# Side-chain recognition between a minibinder and an HPT domain

The target was the histidine-phosphotransfer (HPT) domain of an HPT domain-containing protein from Dikarya.

Target sequence: MTEEKRQNLQKSGLVEWSVFSELIAMDEDEEGFSKSLFQTFVDQFIETFKEIDDNIKEKNLDKLSSLGHYLKGSAAALGLIKISSQCERIQNYGHKNNFDNFELKKEEDKKLKDTDDDFWIKLIEDALENARDGFEKSKSALNDYFDDEL

Starting minibinder sequence: MSRELVRMFLRLFVFYRVDREDAEEFVEYIREIDPNFFEYAEEKLRTRDPRAAKELFEEIEELLKEFLKIKASQ

Backbone model:
Amino acid sequence: MTEEKRQNLQKSGLVEWSVFSELIAMDEDEEGFSKSLFQTFVDQFIETFKEIDDNIKEKNLDKLSSLGHYLKGSAAALGLIKISSQCERIQNYGHKNNFDNFELKKEEDKKLKDTDDDFWIKLIEDALENARDGFEKSKSALNDYFDDEL
Amino acid sequence: MSRELVRMFLRLFVFYRVDREDAEEFVEYIREIDPNFFEYAEEKLRTRDPRAAKELFEEIEELLKEFLKIKASQ
């Protein structure tokens, strides 16, 4: 379990290793502690993902920014960098800040101006899809690491 | 801080979705309102009494809830 699974997870690029290794160190005298934190996050991500979907439909940019900030913090605390980076995008786009100068790829979307809420919603949709992909990959890698289903 | 106390904070930070910056602010908030809290907490854990540990966890949780209410009002 230990060295091969450690190397697989470390090489995956899915986690910030300095953060993750500190969490695992907390398991030395309390078995299952770090896994319980990741389980809590998995449950929170699933619930918050649904809330983000709902607020995309309502085009509630302020709420979307809050939800993105929420998940960014939780993911970062656990070293889940593929998730936290996309949640940071949601946070910024919900405040109408294109901090990373991301360009919409579909020709039909390139007509949108940043004064149109739909511009920001489209950016958030891209970030959310990437966050979902990062979540599925991270969950799979953690299941292999912990030899259990989160 | 002892590992046991760190684990209590980590559990609460994950459950209440507290980011790193707010977690640091929360620790400073505790130091401001009760400079002796961390010494008190470690002494309570040294008793090895599960009831004392549960009471401490609930005390920290109530402090965190109050801190988060203050943040939300800003």
């Amino acid at each position: 379990m230990t060295e091969e699974k450690r190397q697989n997870l470390q090489k995956s690029g899915l986690v910030e290793w300095s953060v993750f290794s500190e969490l695992i160190a907390m398991d030395e005298d309390e078995e299952g502690f770090s896994k319980s934190l990741f389980q809590t996050f998995v449950d929170q991500f699933i619930e918050t993902f649904k809330e983000i979907d709902d607020n995309i439909k309502e085009k509630n940019l302020d709420k979307l920014s809050s939800l993105g900030h929420y998940l960014k913090g939780s993911a970062a605390a656990l070293g889940l960098i593929k998730i936290s980076s996309q949640c940071e995008r949601i946070q910024n786009y919900g405040h109408k800040n294109n901090f990373d100068n991301f360009e919409l790829k579909k020709e039909e979307d390139k007509k949108l101006k940043d004064t149109d809420d739909d511009f920001w919603i489209k950016l958030i949709e891209d970030a959310l899809e990437n966050a979902r992909d990062g979540f599925e990959k991270s969950k799979s890698a953690l299941n292999d690491y912990f030899d259990d289903e989160l | 801080m002892s590992r046991e106390l760190v684990r209590m904070f980590l559990r609460l930070f994950v459950f209440y979705r507290v980011d790193r910056e707010d977690a640091e602010e929360f620790v400073e908030y505790i130091r401001e309102i009760d400079p002796n809290f961390f010494e008190y907490a470690e002494e309570k854990l040294r008793t090895r009494d599960p009831r004392a540990a549960k009471e401490l966890f609930e005390e920290i949780e109530e402090l965190l809830k109050e801190f988060l209410k203050i943040k939300a009002s800003q």

All structures and binding effects described here were predicted by computer, and none was measured.

## The binder loop beside target Q44 and Y70

The first mutant carried R17Y, in the loop after the binder's first helix, and this seemed to help predicted binding. The arginine had rested against target Q44 and Y70, forming a salt bridge with E47 and a hydrogen bond with T48. Tyrosine kept the packing and gave up the polar links. These were evidently dispensable, although the contacts did not explain the gain. The mutant became the parent, the design on which further substitutions were made.

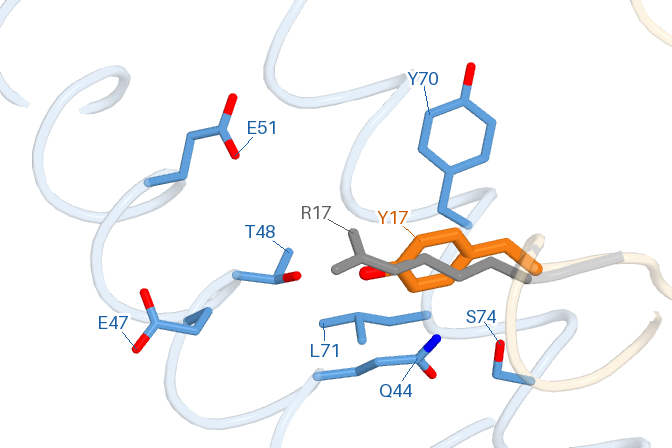
Binder R17Y, with the old side chain in gray, the new one in orange and target residues, including Q44, E47, T48 and Y70, in blue. Only one of the repeated predictions is pictured each time, with dashes for its possible hydrogen bonds; only those that persist from model to model count as bonds in the text.

A mutant combining R3Y, in the first helix, with Y17W was compared with the parent, and its predicted binding was worse. Binder R3 had lain against target M26 and E28 and paired with the charge of E28, whereas tyrosine reached only M26. Tryptophan retained the loop's contacts with target Q44 and Y70, and binder L10 gained contact with target M26. The lost salt bridge was a plausible cause, but the substitutions were not tested separately.

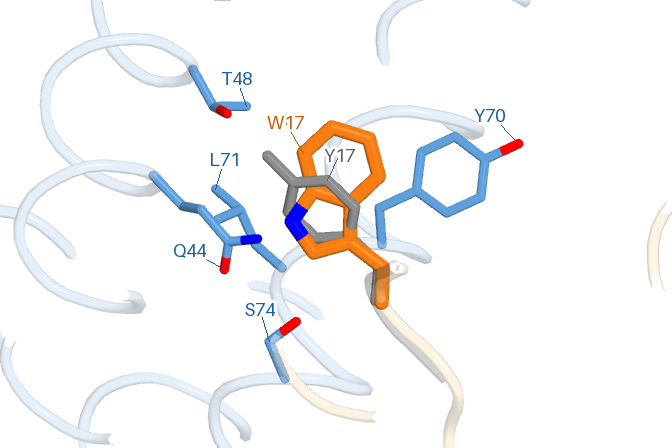
Binder Y17W beside target Q44, T48, Y70 and S74.

## The first helix and the surface beneath it

Applied together to the parent, R7K and Y17F disfavored binding in the model. Like the arginine before it, binder K7 formed salt bridges with target D29 and E30 and a hydrogen bond to the M26 backbone. It still lay against target M26 and F33, but no longer against E30. Phenylalanine preserved the loop's packing despite lacking the tyrosine hydroxyl. The contact changes pointed toward position 7, though this pair alone could not establish that.

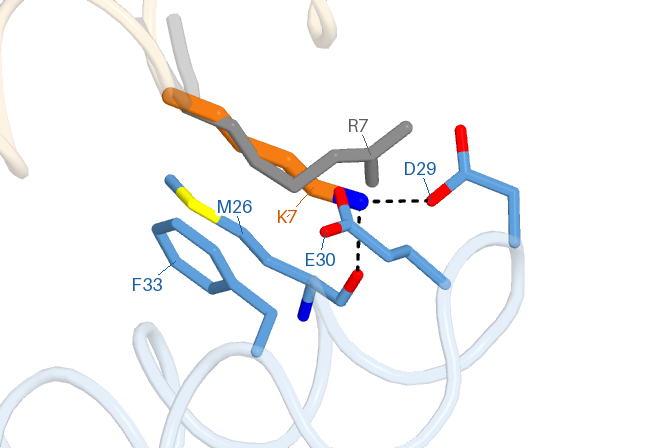
Binder R7K among target M26, D29, E30 and F33.

Following V14H, near the end of the first helix, the modelled complex was far less stable. Valine had fitted against target T40 and L78, while histidine met L37 and L78. Its own backbone hydrogen bond to target Q44 survived, but that of its binder neighbor F15 was lost. A larger, polar ring probably suited this mostly nonpolar site poorly and disturbed the adjoining backbone.

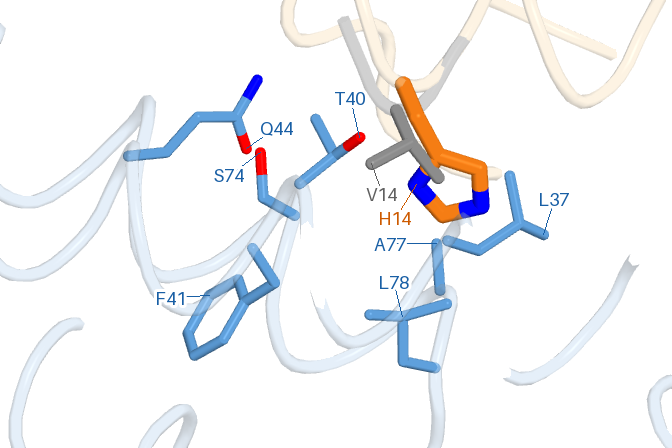
Binder V14H with target L37, T40, Q44 and L78.

The next mutant paired R3E with R7K and appeared to compromise predicted binding. Reversing the charge at binder position 3 kept the contact with target M26, but removed the salt bridge to E28 and put a carboxylate close to D29. Binder K7 again kept its salt bridges without packing against target E30. Repulsion from this acidic stretch of the target may have contributed to the decline.

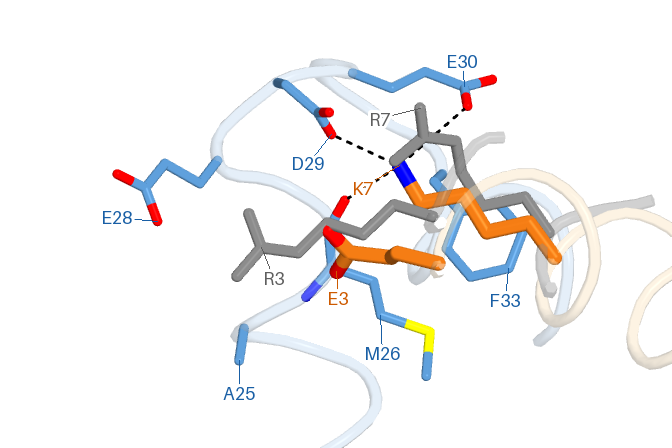
Binder R3E and R7K facing target M26, E28, D29, E30 and F33.

When R7K was made alone, predicted affinity slipped. The salt bridges and backbone hydrogen bond persisted, while the packing against target E30 disappeared. Binder R3 also shifted, losing its packing against target E28 and gaining a hydrogen bond to the A25 backbone. Positive charge was therefore not the whole requirement at position 7, where arginine's longer reach and flat guanidinium group probably fitted better. This substitution could have accounted for some of the loss in both earlier mutants containing it.

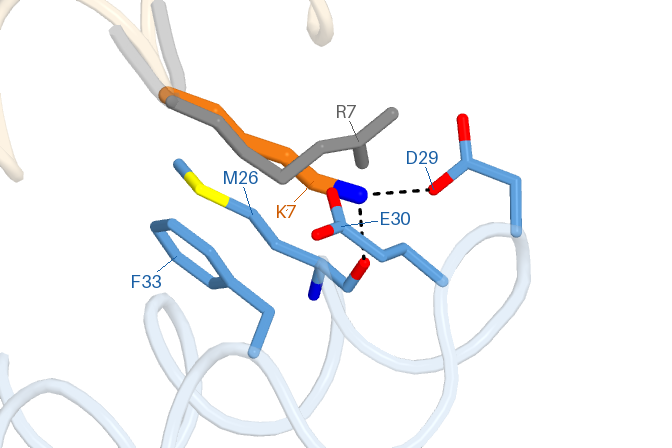
Binder R7K beside target M26, D29, E30 and F33.

Together, R3A and F15L, at opposite ends of the first helix, seemed to hurt predicted binding. Alanine only grazed target M26 and D29 and could not pair with E28. Binder L15 kept the hydrogen bond to target Q44, which came from the backbone. New contacts of binder D19 with target G73 and binder R20 with target V19 did not make up the difference. Removing the arginine was the likelier cause, although it was not isolated.

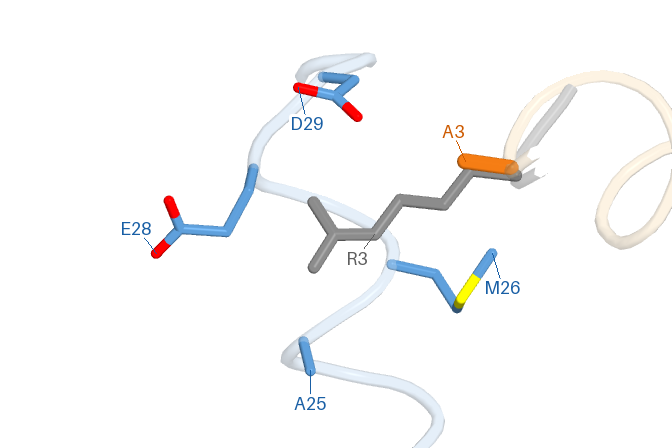
Binder R3A near target A25, M26, E28 and D29.

The R11I mutant, altered partway along the first helix, was predicted to bind far worse than the parent. Arginine had formed a salt bridge with target E30, hydrogen-bonded to S36 and lain across F33 and L37. Isoleucine could not be placed reliably, so its contacts remained unknown. A short, branched hydrocarbon presumably could not replace a side chain offering both a nonpolar stem and a charged tip.

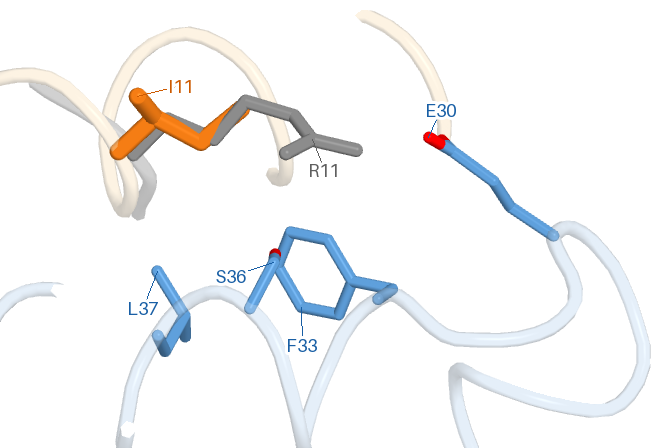
Binder R11I with target E30, F33, S36 and L37.

## The junction of helix and loop near target S74

Introduced into the parent, Y17G in the loop and E32R in the second helix favored predicted binding. Glycine surrendered the tyrosine's packing against target Q44 and Y70 and only brushed H69, Y70, G73 and S74. However, new backbone hydrogen bonds joined binder V14 to target S74 and binder F15 to target Y70, and binder L10 reached target L23. The small, flexible glycine may have let the end of the helix settle closer.

Binder position 32 had no persistent target contact before or after, but its charge reversal could have acted at a distance, so neither substitution could be credited alone. This mutant became the parent, carrying both G17 and R32 forward.

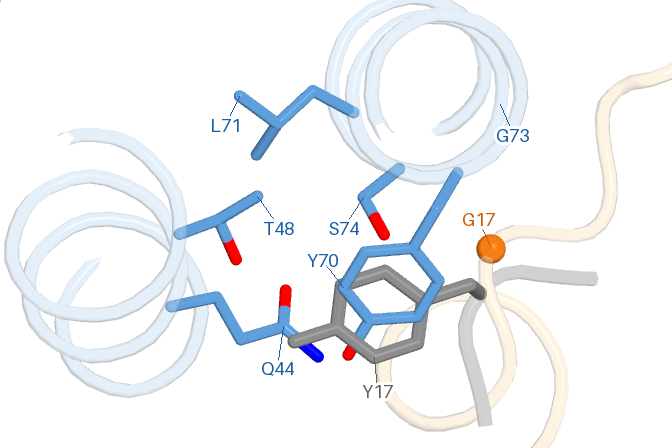
Binder Y17G beside target Q44, Y70, G73 and S74.

After V14S and G17L, the computed complex was far less stable. Serine touched target T40 and hydrogen-bonded to the L37 backbone, but lost valine's packing against L37 and L78 and its backbone bonds to Q44 and S74. Leucine lay against target Q44, Y70 and S74, while the bond from binder F15 to target Y70 disappeared. Poorer nonpolar coverage at position 14 and renewed bulk in the loop could both have contributed.

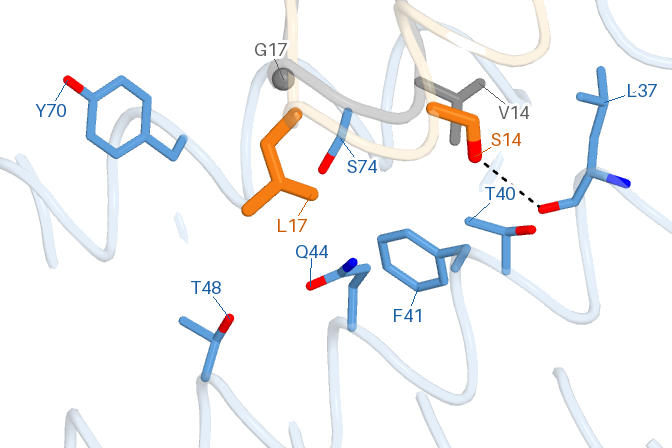
Binder V14S and G17L with target L37, T40, Q44, Y70 and S74.

V14F, combined with V18A in the loop, appeared to compromise predicted binding severely. Phenylalanine retained valine's packing partners and extended to target F41, Q44 and S74, yet binder residues 14 and 15 both lost their backbone hydrogen bonds to target Q44. Binder V18 had only skimmed target G73, S74 and A77, and alanine skimmed G73 alone. The ring may have wedged the helix out of position, although V18A could have shared the blame. Broader contact did not guarantee a better fit.

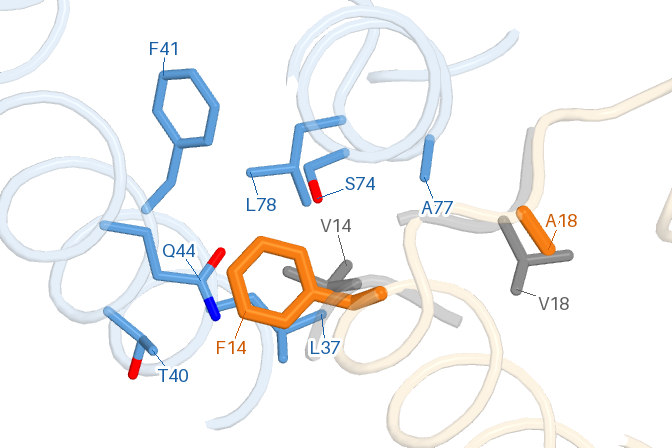
Binder V14F and V18A among target L37, F41, Q44, S74, A77 and L78.

With G17H in the loop and R20F in the second helix, expected affinity fell. Histidine lay against target Q44 and Y70 and hydrogen-bonded to S74 and the Y70 backbone, but binder F15 lost its own bond to target Y70, as it had in the G17L mutant. At binder position 20, a salt bridge with target E22 was exchanged for nonpolar contact with A76 and A77. Either crowding in the loop or the missing charge pair might have outweighed the new contacts.

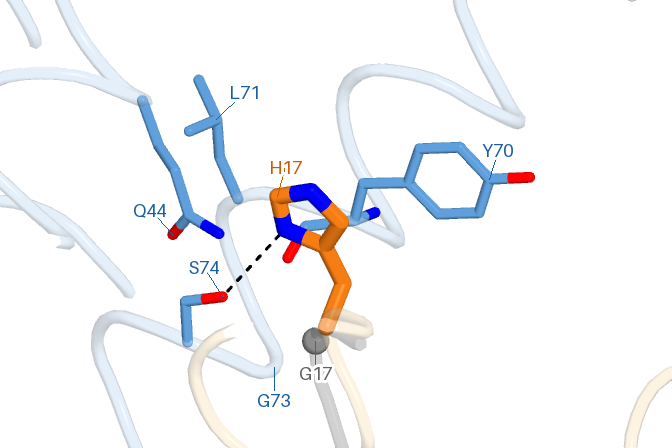
Binder G17H beside target Q44, Y70, G73 and S74.

## The target's acidic patch around D29 and E30

The single substitution R7P seemed to hurt predicted binding greatly. Proline touched only target F33, abandoning the salt bridges to D29 and E30, the packing against M26 and E30, and the hydrogen bond to the M26 backbone. Binder R3 gained a salt bridge with target D29 but lost its packing against M26 and E28. Because proline lacks a backbone amide hydrogen, it may also have weakened the first helix itself.

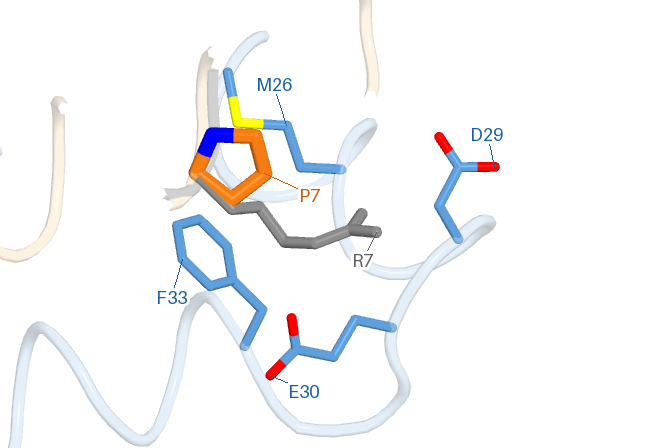
Binder R7P facing target M26, D29, E30 and F33.

## The contacts near target G73 and Q44

The loop mutant D19S was set against the parent, and its predicted binding was judged about equivalent. In this parent, aspartate made only glancing contact with target K72, G73 and A76. Serine lightly touched target G73, and binder R20 gained contact with target V19. The carboxylate apparently contributed little here, and the parent was kept.

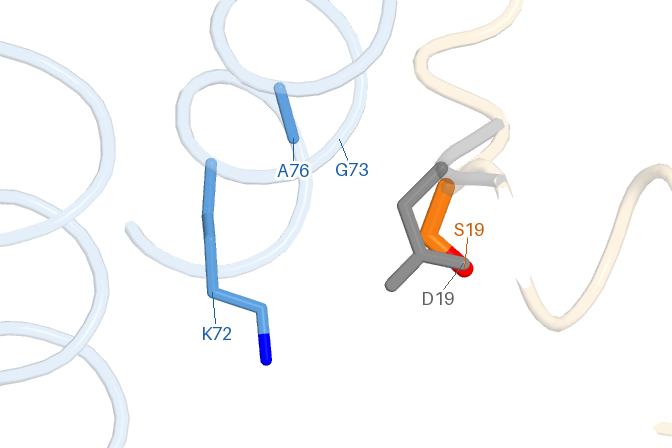
Binder D19S near target K72, G73 and A76.

Applied to the parent, F15Q was roughly neutral for modelled binding. Phenylalanine and glutamine made the same hydrogen bonds to target Q44 and Y70, using the binder's backbone. That a polar amide could stand in for an aromatic ring suggested that main-chain placement mattered more here than side-chain identity. The substitution was not carried forward.

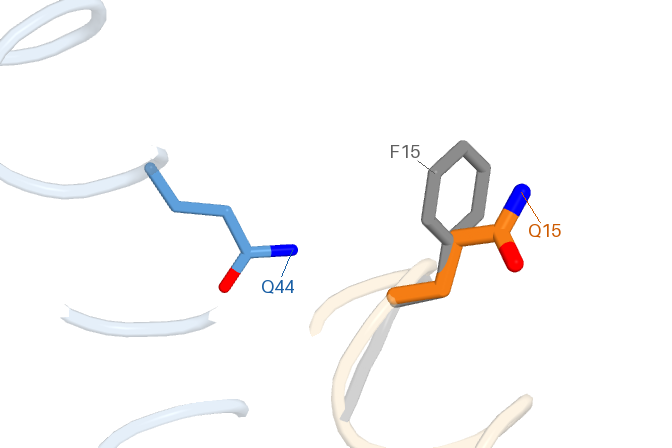
Binder F15Q beside target Q44.

## The surface spanning target M26 to F33

Following R7L in the first helix and D19F in the loop, the complex was predicted to be far less stable. Leucine preserved nonpolar contact with target M26 and F33 but offered none of arginine's polar bonds. Binder R3 swung from target E28 to D29 and left M26. The new phenylalanine lay against target G73, A76 and A77. The lost bonds at binder position 7 were the likelier explanation, though a cost from the added ring could not be excluded.

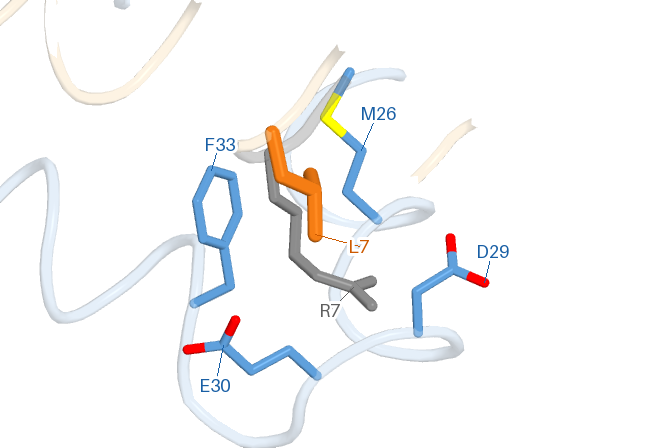
Binder R7L among target M26, D29, E30 and F33.

Paired instead with F15H, R7L gave a mutant whose computed binding also appeared severely compromised. Histidine maintained the backbone bonds to target Q44 and Y70. Leucine this time contacted all of arginine's packing partners, target M26, E30 and F33, but still lacked its salt bridges and hydrogen bond. Binder R3 again moved from target E28 to D29. Although R7L was never tested alone, both mutants suggested that packing could not replace arginine's polar interactions.

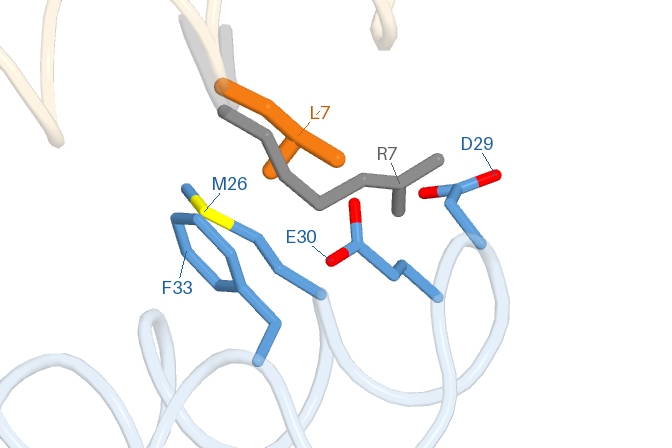
Binder R7L facing target M26, D29, E30 and F33.

Where R3N and R7N were made together, predicted affinity dropped sharply. Binder N3 hydrogen-bonded to target D29 and binder N7 to target E30, and both still touched target M26. The salt bridges of both arginines were gone, however, as were the contacts of binder V6 with target M26 and binder L10 with target L23. Short, neutral amides seemed a poor substitute for long, charged side chains on this acidic surface.

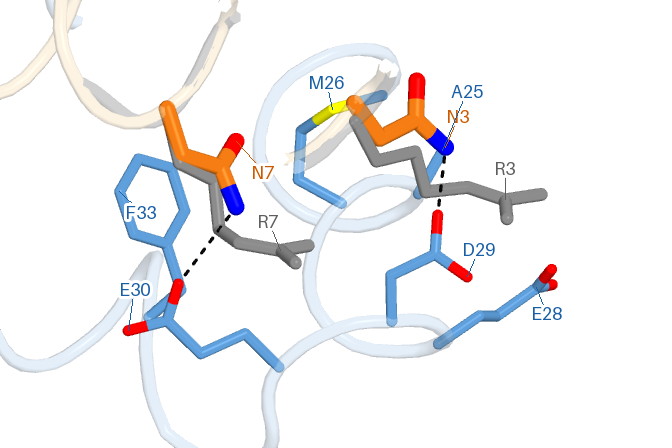
Binder R3N and R7N with target M26, E28, D29, E30 and F33.

## The interface as a whole

The best design was the Y17G and E32R mutant, which differed from the starting binder by R17G and E32R and was predicted to bind far better than it. Its interface was modelled with confidence.

Final sequence: MSRELVRMFLRLFVFYGVDREDAEEFVEYIRRIDPNFFEYAEEKLRTRDPRAAKELFEEIEELLKEFLKIKASQ

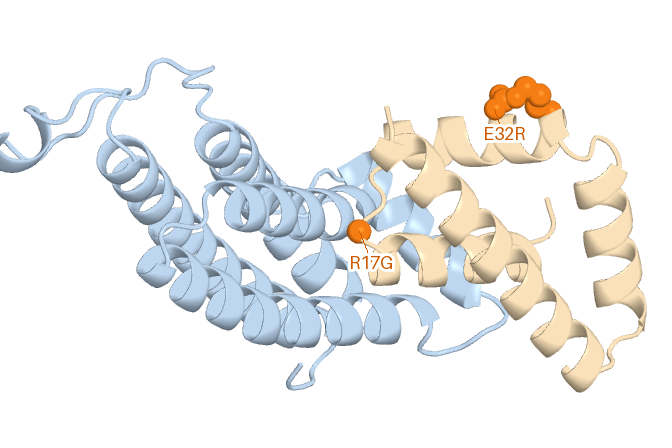
The whole final complex, with the target in pale blue, the binder in pale orange and the R17G and E32R substitutions as orange spheres.

The predictions favored a first helix presenting arginines at binder positions 3, 7 and 11, which paired with target E28, D29 and E30 while covering M26, F33 and L37. The evidence was most direct at position 7, where even lysine fell short, and at position 11, where isoleucine was very costly. Position 3 was changed only alongside other positions, as was binder R20, which paired with target E22.

Binder V6 and L10, never varied, supplied nonpolar contact with target L23, M26 and F33. At binder position 14, the predictions favored a compact, nonpolar valine against target L37, T40 and L78, with the binder backbone at 14 and 15 hydrogen-bonded to target Q44, Y70 and S74. Glycine at binder position 17, introduced together with R32, accompanied that arrangement, while positions 15 and 19 tolerated glutamine and serine, respectively.

The predictions argued against shortening, neutralizing or reversing the charge of the interface arginines, placing proline within the first helix, and putting a polar or bulky residue at position 14. New contacts were generally a poor trade when they came at the expense of the first helix's salt bridges or its backbone hydrogen bonds to the target.